# Side-chain swaps in a minibinder against holo-[acyl-carrier-protein] synthase

The starting design is a 63-residue minibinder that rests three helices and a loop against its target, holo-[acyl-carrier-protein] synthase.

Target sequence: MEIFGIGTDIIEISRIKKSLESDGFLRRIFTDNEIEYFESRGMKRESVAATFSAKEAISKAVGTGIRGFNFNDIEVLRDEKGRPYVIAHGNFKKLCSDNNICEIKVSLSHCREYAVANAMAITRSE

Starting binder sequence: DMRYKPLIRMLEPFFDLKIHEDGTATINGVTFTFDELARIYDENGLDFLPFVDAVEEIVKAAQ

The two are predicted to dock like this:
């Protein structure tokens, strides 16, 4: 396995907080499963912003930014231990397949004012 | 280039945005091609909020 790329993103939570109140904006960024997860946790702005930052980091790890796919083609969910994991959909899945990206690892964090994410895209050795 | 349309739609909460079928967008009365917006995005590190700031500066300068 080899590293295809890494990406880092940091955002000021206040910069996106008002935009996250728009349902149309939320649904362009997040899948129904992600929104359901956020709602079950009280729609904490810091957690939502961290997930947005994760999608930014992932788009940089694959080298394109948000180009040729939608934000919500990248799905970031939590496993039973609370660890984030990535599911690729639509054109983002095609991009991963075309580049032999077999896994994307992410880590998210936030404080009161900032959210940060790191992403690593991993290829098969061939 | 329609590949940039999802990125451009994200500008909606920040501006008066009209997306046209000819591969242009009008933002606060200033018309950009999708390629121009993509270049601004590239120049700002593929980061959404710096991209918003750069677009805002351009449209304010045009008014």
């Amino acid at each position: 396995m080899e590293i295809f790329g890494i990406g880092t993103d940091i955002i000021e939570i206040s910069r996106i907080k008002k935009s996250l109140e728009s349902d149309g904006f939320l649904r362009r960024i997040f899948t129904d499963n992600e929104i359901e997860y956020f709602e079950s946790r009280g729609m904490k702005r810091e957690s939502v912003a961290a997930t947005f930052s994760a999608k930014e980091a992932i788009s940089k790890a694959v080298g394109t930014g948000i180009r040729g796919f939608n934000f919500n083609d990248i799905e970031v969910l939590r496993d039973e231990k609370g660890r984030p994991y990535v599911i690729a959909h639509g054109n983002f899945k095609k991009l991963c397949s075309d580049n032999n990206i077999c896994e994307i690892k992410v880590s998210l964090s936030h404080c009161r004012e900032y959210a940060v994410a790191n992403a690593m895209a991993i290829t098969r050795s061939e | 280039d329609m590949r940039y349309k999802p990125l451009i739609r994200m500008l909606e909460p920040f501006f008066d945005l009209k997306i046209h079928e000819d591969g242009t967008a009008t933002i606060n009365g200033v018309t950009f091609t999708f390629d121009e917006l993509a270049r601004i995005y590239d120049e700002n590190g593929l980061d959404f909020l710096p991209f918003v700031d750069a677009v805002e500066e351009i449209v304010k300068a045009a008014q």

On binder helix 1, R3, Y4 and P6 follow a target loop, touching G68, R67 and N70 respectively. Binder M10 sits against target F25, I29 and F71, binder P13 also meets F25, and binder E12 forms a salt bridge with target R28. From helix 2, Y41 hydrogen-bonds to the backbone of target I66, and D42 pairs with target R67.

The binder loop carrying L46 and D47 lies by target K60. From helix 3, F48 contacts target F52, while L49 and D53 both engage target R15.

All structures and binding effects here come from computation, and none has been tested by experiment. Each variant is made from, and compared with, the current lead, meaning the best design up to that point.

## P6->V

Swapping P6->V in binder helix 1 is computed to be unfavorable. Valine touches target N70 just as proline does, so the contacts leave the loss unexplained. Proline's rigid ring may help shape this part of the binder, and P6 stays.

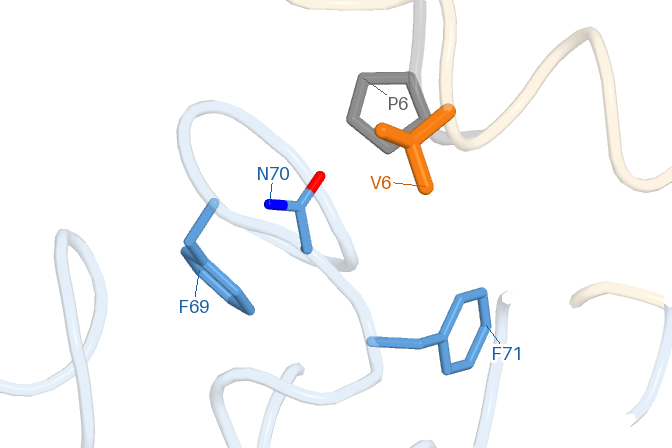
Binder P6->V beside target F69, N70 and F71, with the old side chain in gray, the new one in orange and target residues in blue. Dashes in these pictures mark polar contacts in a single prediction; a bond that most other predictions lack is treated as absent in the text.

## R3->Q

The R3->Q variant is predicted to bind about as tightly as the current lead. Near the start of helix 1, glutamine gives up arginine's packing against target G68 but keeps the backbone-to-backbone hydrogen bond to it. That packing appears to add little, and the lead is unchanged.

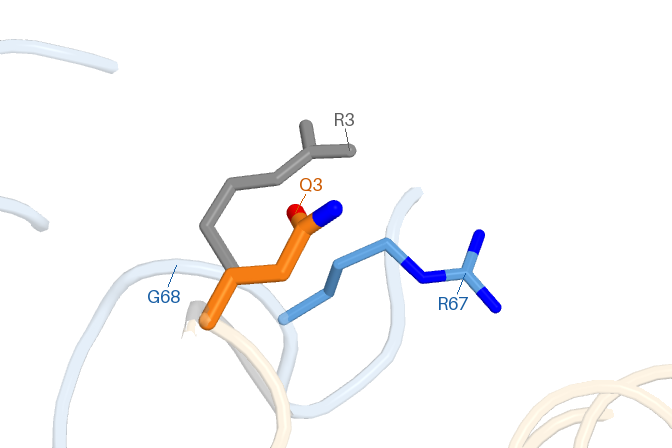
Binder R3->Q with target R67 and G68.

## D42->E

D42->E, in binder helix 2, is computed to be strongly unfavorable. Aspartate forms a salt bridge with target R67, whereas the glutamate variant cannot be placed reliably on the target. Since the charge is the same, the extra methylene may spoil the spacing of the pair. D42 is retained.

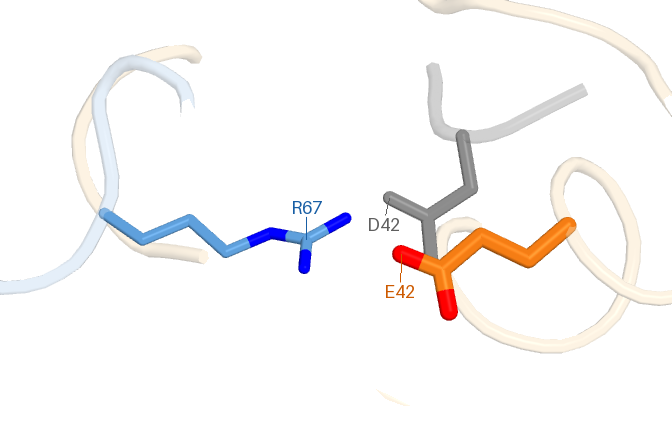
Binder D42->E near target R67, with the variant laid onto the earlier design's pose.

## E12->G

With E12->G, the binder is predicted to bind far more weakly. The swap removes the helix 1 side chain that pairs with target R28, and no dependable bound arrangement emerges. Glycine also tends to loosen helices, so the cost could come from the lost contact, the added flexibility or both. The lead keeps E12.

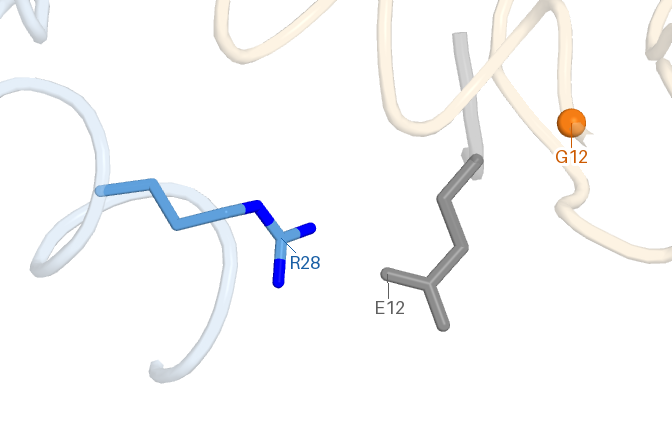
Binder E12->G near target R28, overlaid on the earlier design's pose.

## R3->P

R3->P is computed to be neutral. Like glutamine, proline preserves the backbone hydrogen bond with target G68 and loses the packing against it. Three very different residues now score alike at binder position 3, suggesting that the main chain does the useful work. The swap is not carried forward.

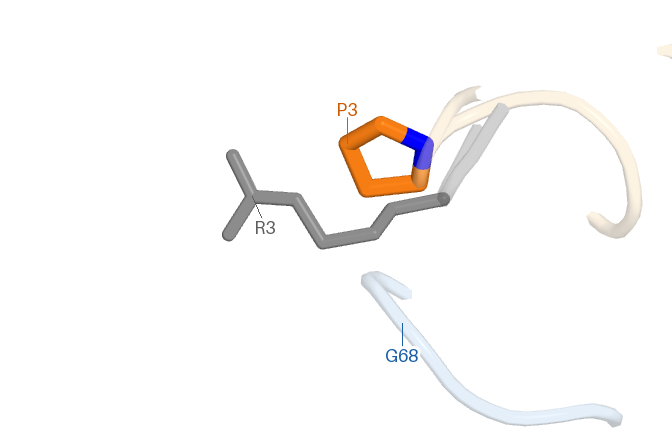
Binder R3->P next to target G68.

## E12->S

Predicted binding is essentially unchanged by E12->S. The salt bridge to target R28 becomes a hydrogen bond from serine, so a negative charge seems dispensable here. Glycine's penalty more likely reflects having no polar side chain at all, or a less stable helix. The starting design remains the lead.

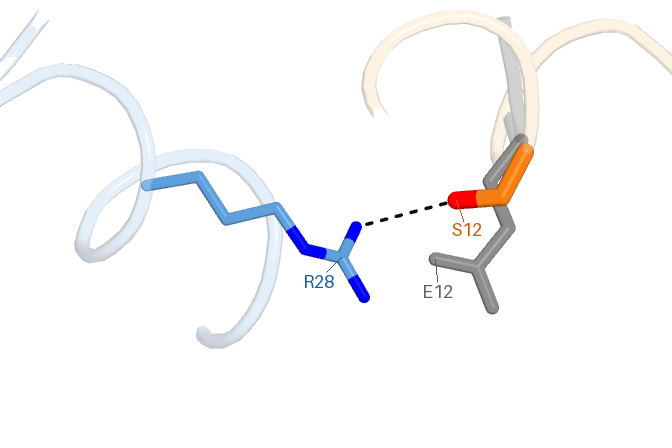
Binder E12->S with target R28.

## R9->D

Reversing a helix 1 charge with R9->D makes no appreciable difference to predicted binding. Both side chains only graze target R28. An acid might be expected to suit a neighboring arginine, but the contact is probably too marginal to matter. R9 stays.

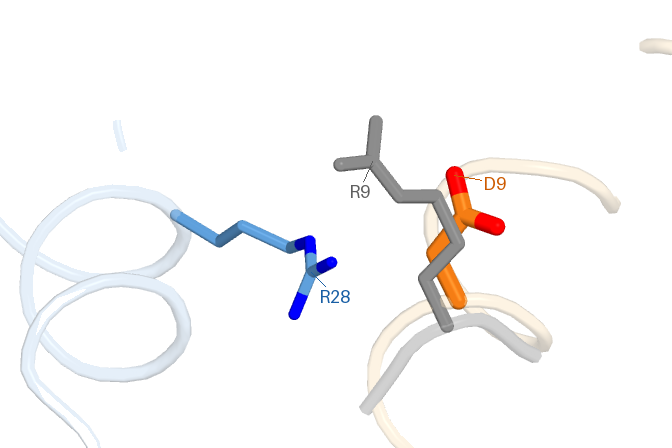
Binder R9->D beside target R28.

## M10->A

The M10->A variant is predicted to bind more tightly. Methionine reaches from helix 1 to target F25, I29 and F71, while alanine keeps F71 and touches R28. Nearby, binder P13 gains contact with target G24 and R28, and binder F14 with target S19, although binder L49 loses target I11.

A plausible reading is that methionine props the helix away from the surface, and that a methyl group lets its neighbors settle in. This variant becomes the current lead.

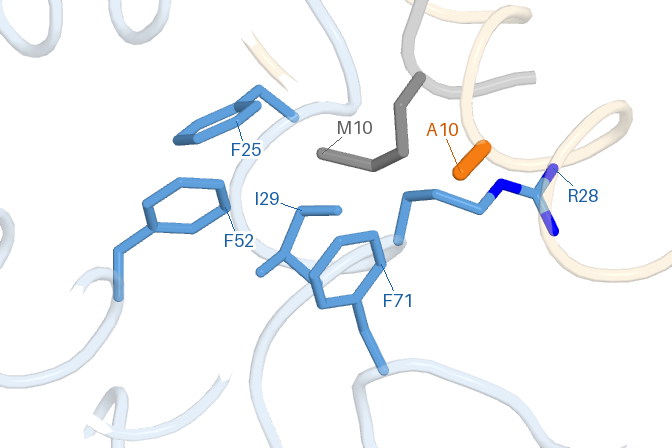
Binder M10->A among target F25, R28, I29, F52 and F71.

## R9->I

On the new lead, R9->I is computed to have little effect. Binder R9 now makes a backbone hydrogen bond with target R28, and isoleucine lies against that residue instead. Together with the aspartate result, this suggests a tolerant position. The lead is unchanged.

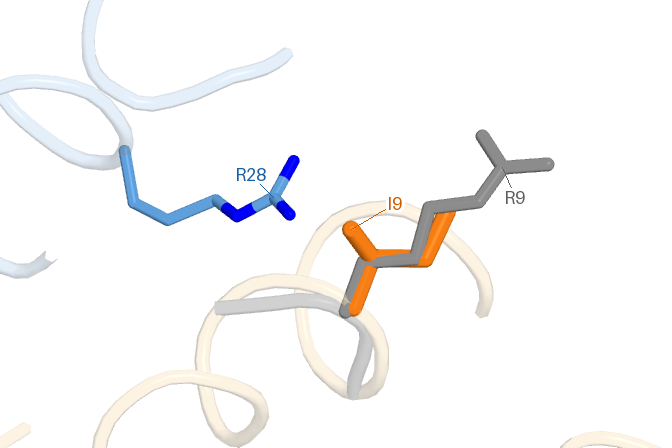
Binder R9->I with target R28.

## D47->F

D47->F, in the binder loop, is computed to be highly unfavorable. Aspartate forms a salt bridge with target K60 while sitting near the like charges of target D9 and E56. Phenylalanine removes that repulsion and leans against D9, but loses the link to K60. A bulky nonpolar ring probably suits this charged patch poorly, and the swap is dropped.

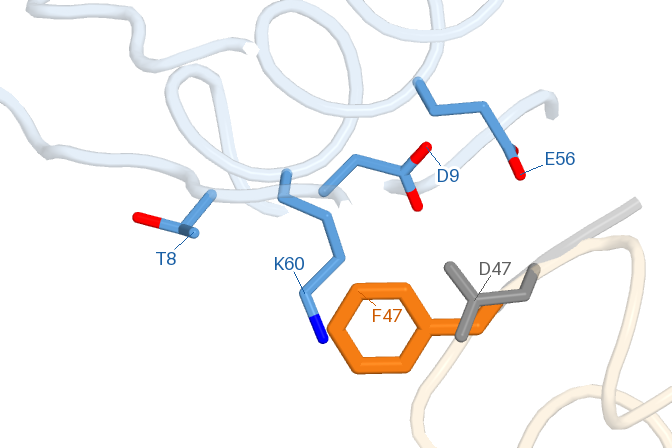
Binder D47->F among target T8, D9, E56 and K60.

## F48->I

The binder is predicted to bind much more weakly with F48->I in helix 3. Phenylalanine contacts target F52 and F71 and has a backbone hydrogen bond with target E56. Isoleucine keeps all of these and also presses against E56. Elsewhere, binder A38 gains a backbone hydrogen bond with target R67, binder L49 regains target I11, and binder F14 loses target S22.

These changes do not account for so large a drop. A flat ring may simply fit the target's aromatic residues better than a branched chain does. F48 stays.

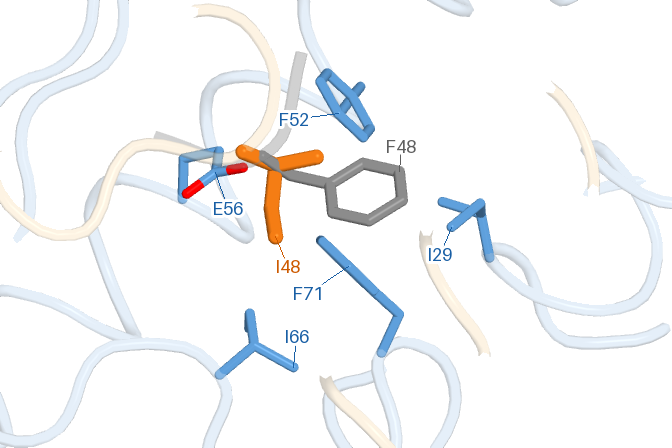
Binder F48->I with target I29, F52, E56, I66 and F71.

## F14->R

F14->R is computed to be very unfavorable. The helix 1 phenylalanine lies across target S19, S22 and F25. Arginine trades that packing for hydrogen bonds to target S19 and the backbone of target R15. Binder P13 also loses target G24, while binder L49 picks up target I11.

The new bonds apparently cannot replace the ring, and a positive charge near target R15 may add to the cost. The lead keeps F14.

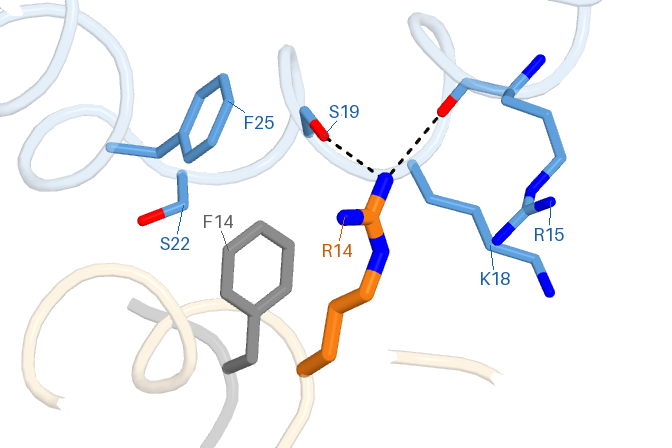
Binder F14->R beside target R15, K18, S19, S22 and F25.

## Y41->Q

Far weaker binding is predicted for Y41->Q in helix 2. Tyrosine covers target G65 and hydrogen-bonds to the backbone of target I66. With glutamine, the binder's placement is too uncertain to assign contacts. Glutamine can form hydrogen bonds too, but presumably lacks the reach and broad face that suit this loop. Y41 is retained.

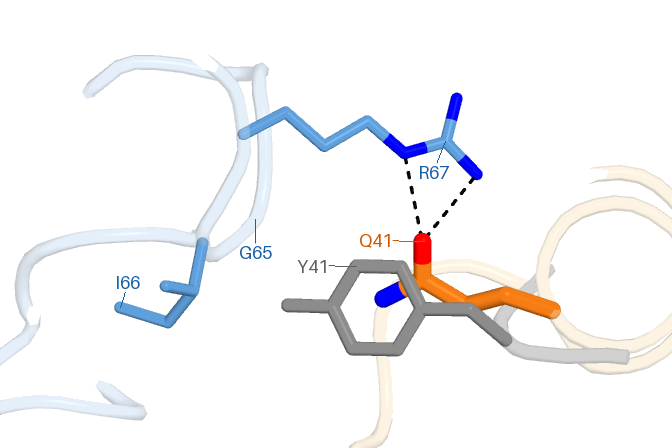
Binder Y41->Q with target G65, I66 and R67.

## D47->N

D47->N is computed to be favorable. The salt bridge with target K60 becomes a hydrogen bond, and the binder loop no longer holds a negative charge next to target D9 and E56. Asparagine likely relieves the repulsion while keeping the size and polar contact that phenylalanine sacrifices. The current lead now carries M10->A and D47->N.

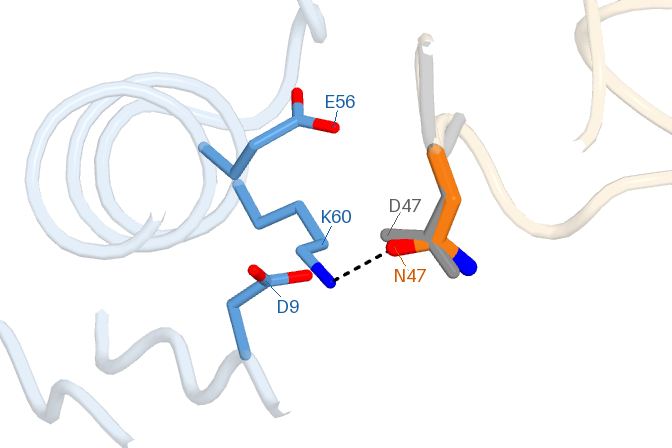
Binder D47->N among target D9, E56 and K60.

## A38->G

The A38->G variant is predicted to bind about as well as the lead. Alanine in helix 2 only brushes target R67, and glycine makes no lasting contact with the target. The methyl group seems to contribute little, but removing it brings no benefit, so A38 stays.

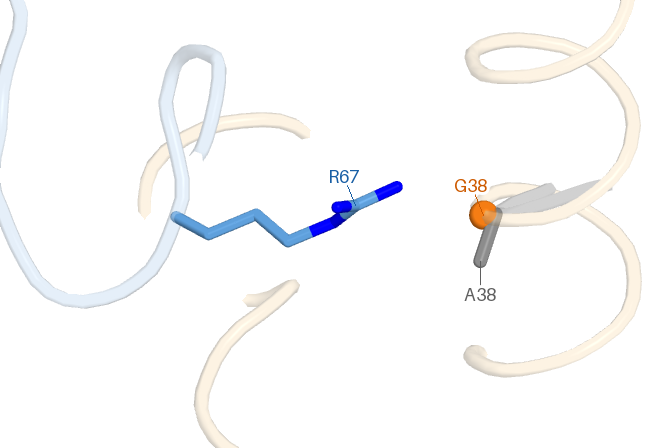
Binder A38->G near target R67.

## F48->Y

Adding a hydroxyl through F48->Y is computed to be unfavorable. Tyrosine keeps the contact with target F71 and the backbone hydrogen bond with target E56, but loses target F52. The polar tip may shift the ring within its nonpolar surroundings. The penalty is smaller than isoleucine's, consistent with a preference for an aromatic shape, and F48 remains.

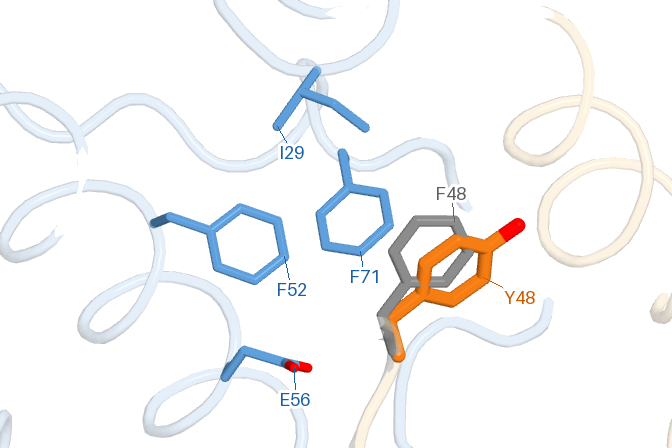
Binder F48->Y with target I29, F52, E56 and F71.

## L49->Q

With L49->Q in helix 3, the design is predicted to bind much more weakly. Leucine nestles against target R15 and F52, whereas the glutamine variant finds no well-defined position on the target. A polar amide is probably a poor substitute in this hydrophobic contact. The swap is set aside.

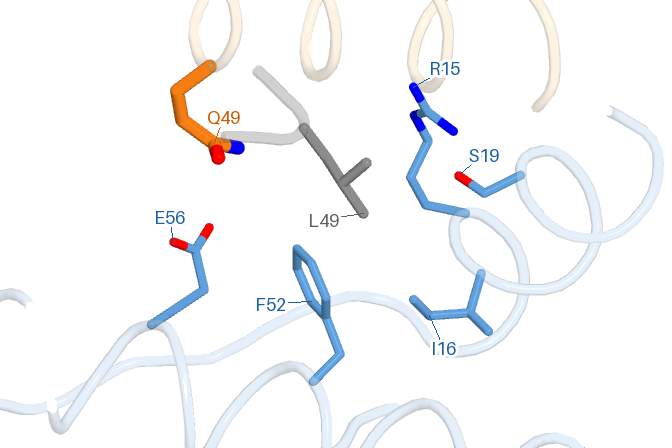
Binder L49->Q laid onto the earlier design's pose, with target R15, I16, S19, F52 and E56.

## Y4->M

Y4->M, early in helix 1, is predicted to tighten binding. Both side chains lie against target R67, so the contact differences arise around them. Binder R3 and Y41 now also touch R67, and binder L7 reaches target I66. The slimmer, more flexible methionine may let helices 1 and 2 close around this target loop. The swap joins the lead.

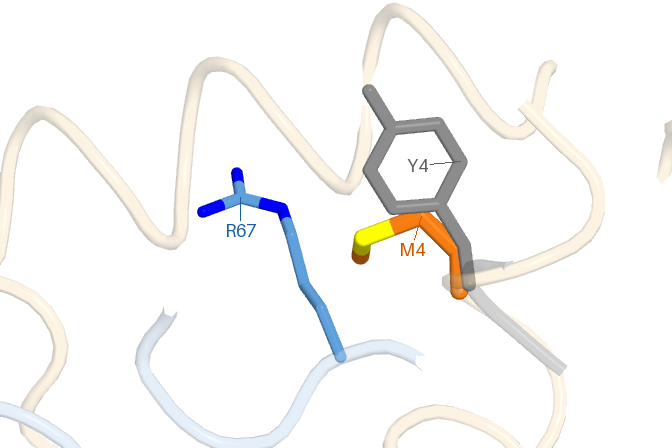
Binder Y4->M beside target R67.

## The design with Y4->M, M10->A and D47->N

The best design overall combines these three swaps. It is predicted to bind far more tightly than the start, and its interface is modeled with confidence.

Final binder sequence: DMRMKPLIRALEPFFDLKIHEDGTATINGVTFTFDELARIYDENGLNFLPFVDAVEEIVKAAQ

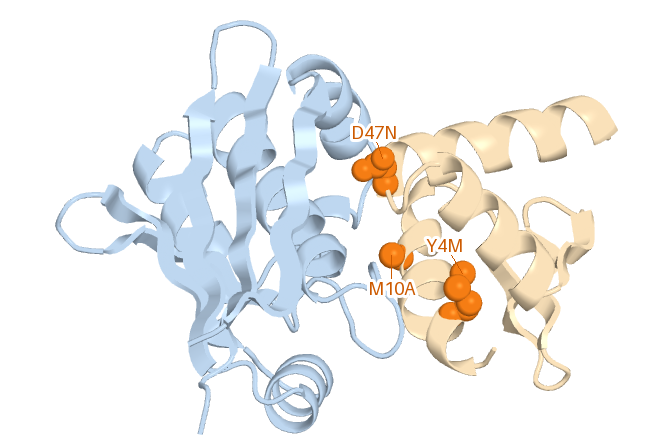
The final complex, with the target in pale blue, the binder in pale orange and the side chains that differ from the start as orange spheres.

## What this target wants from a binder

The predictions favor aromatic and hydrophobic anchors on all three binder helices. These are F14 against target S19, S22 and F25, Y41 along target G65 to R67, F48 against target F52 and F71, and L49 against target R15 and F52. The polar replacements tried at these positions all fare worse, as does isoleucine at 48.

Among the binder's polar contacts, the models prefer a short acid at 42 for target R67, and a small neutral amide at 47, where target K60 sits beside two acids. Position 12 accepts either glutamate or serine as a partner for target R28.

Along helix 1, alanine at 10 and methionine at 4 are favored over the larger starting residues, apparently because their neighbors can then reach the target. Binder positions 3, 9 and 38 tolerate the swaps tried. Besides preserving the anchors, the predictions argue for avoiding valine in place of proline at 6, glycine at 12, a longer acid at 42, and a negative charge or bulky ring at 47.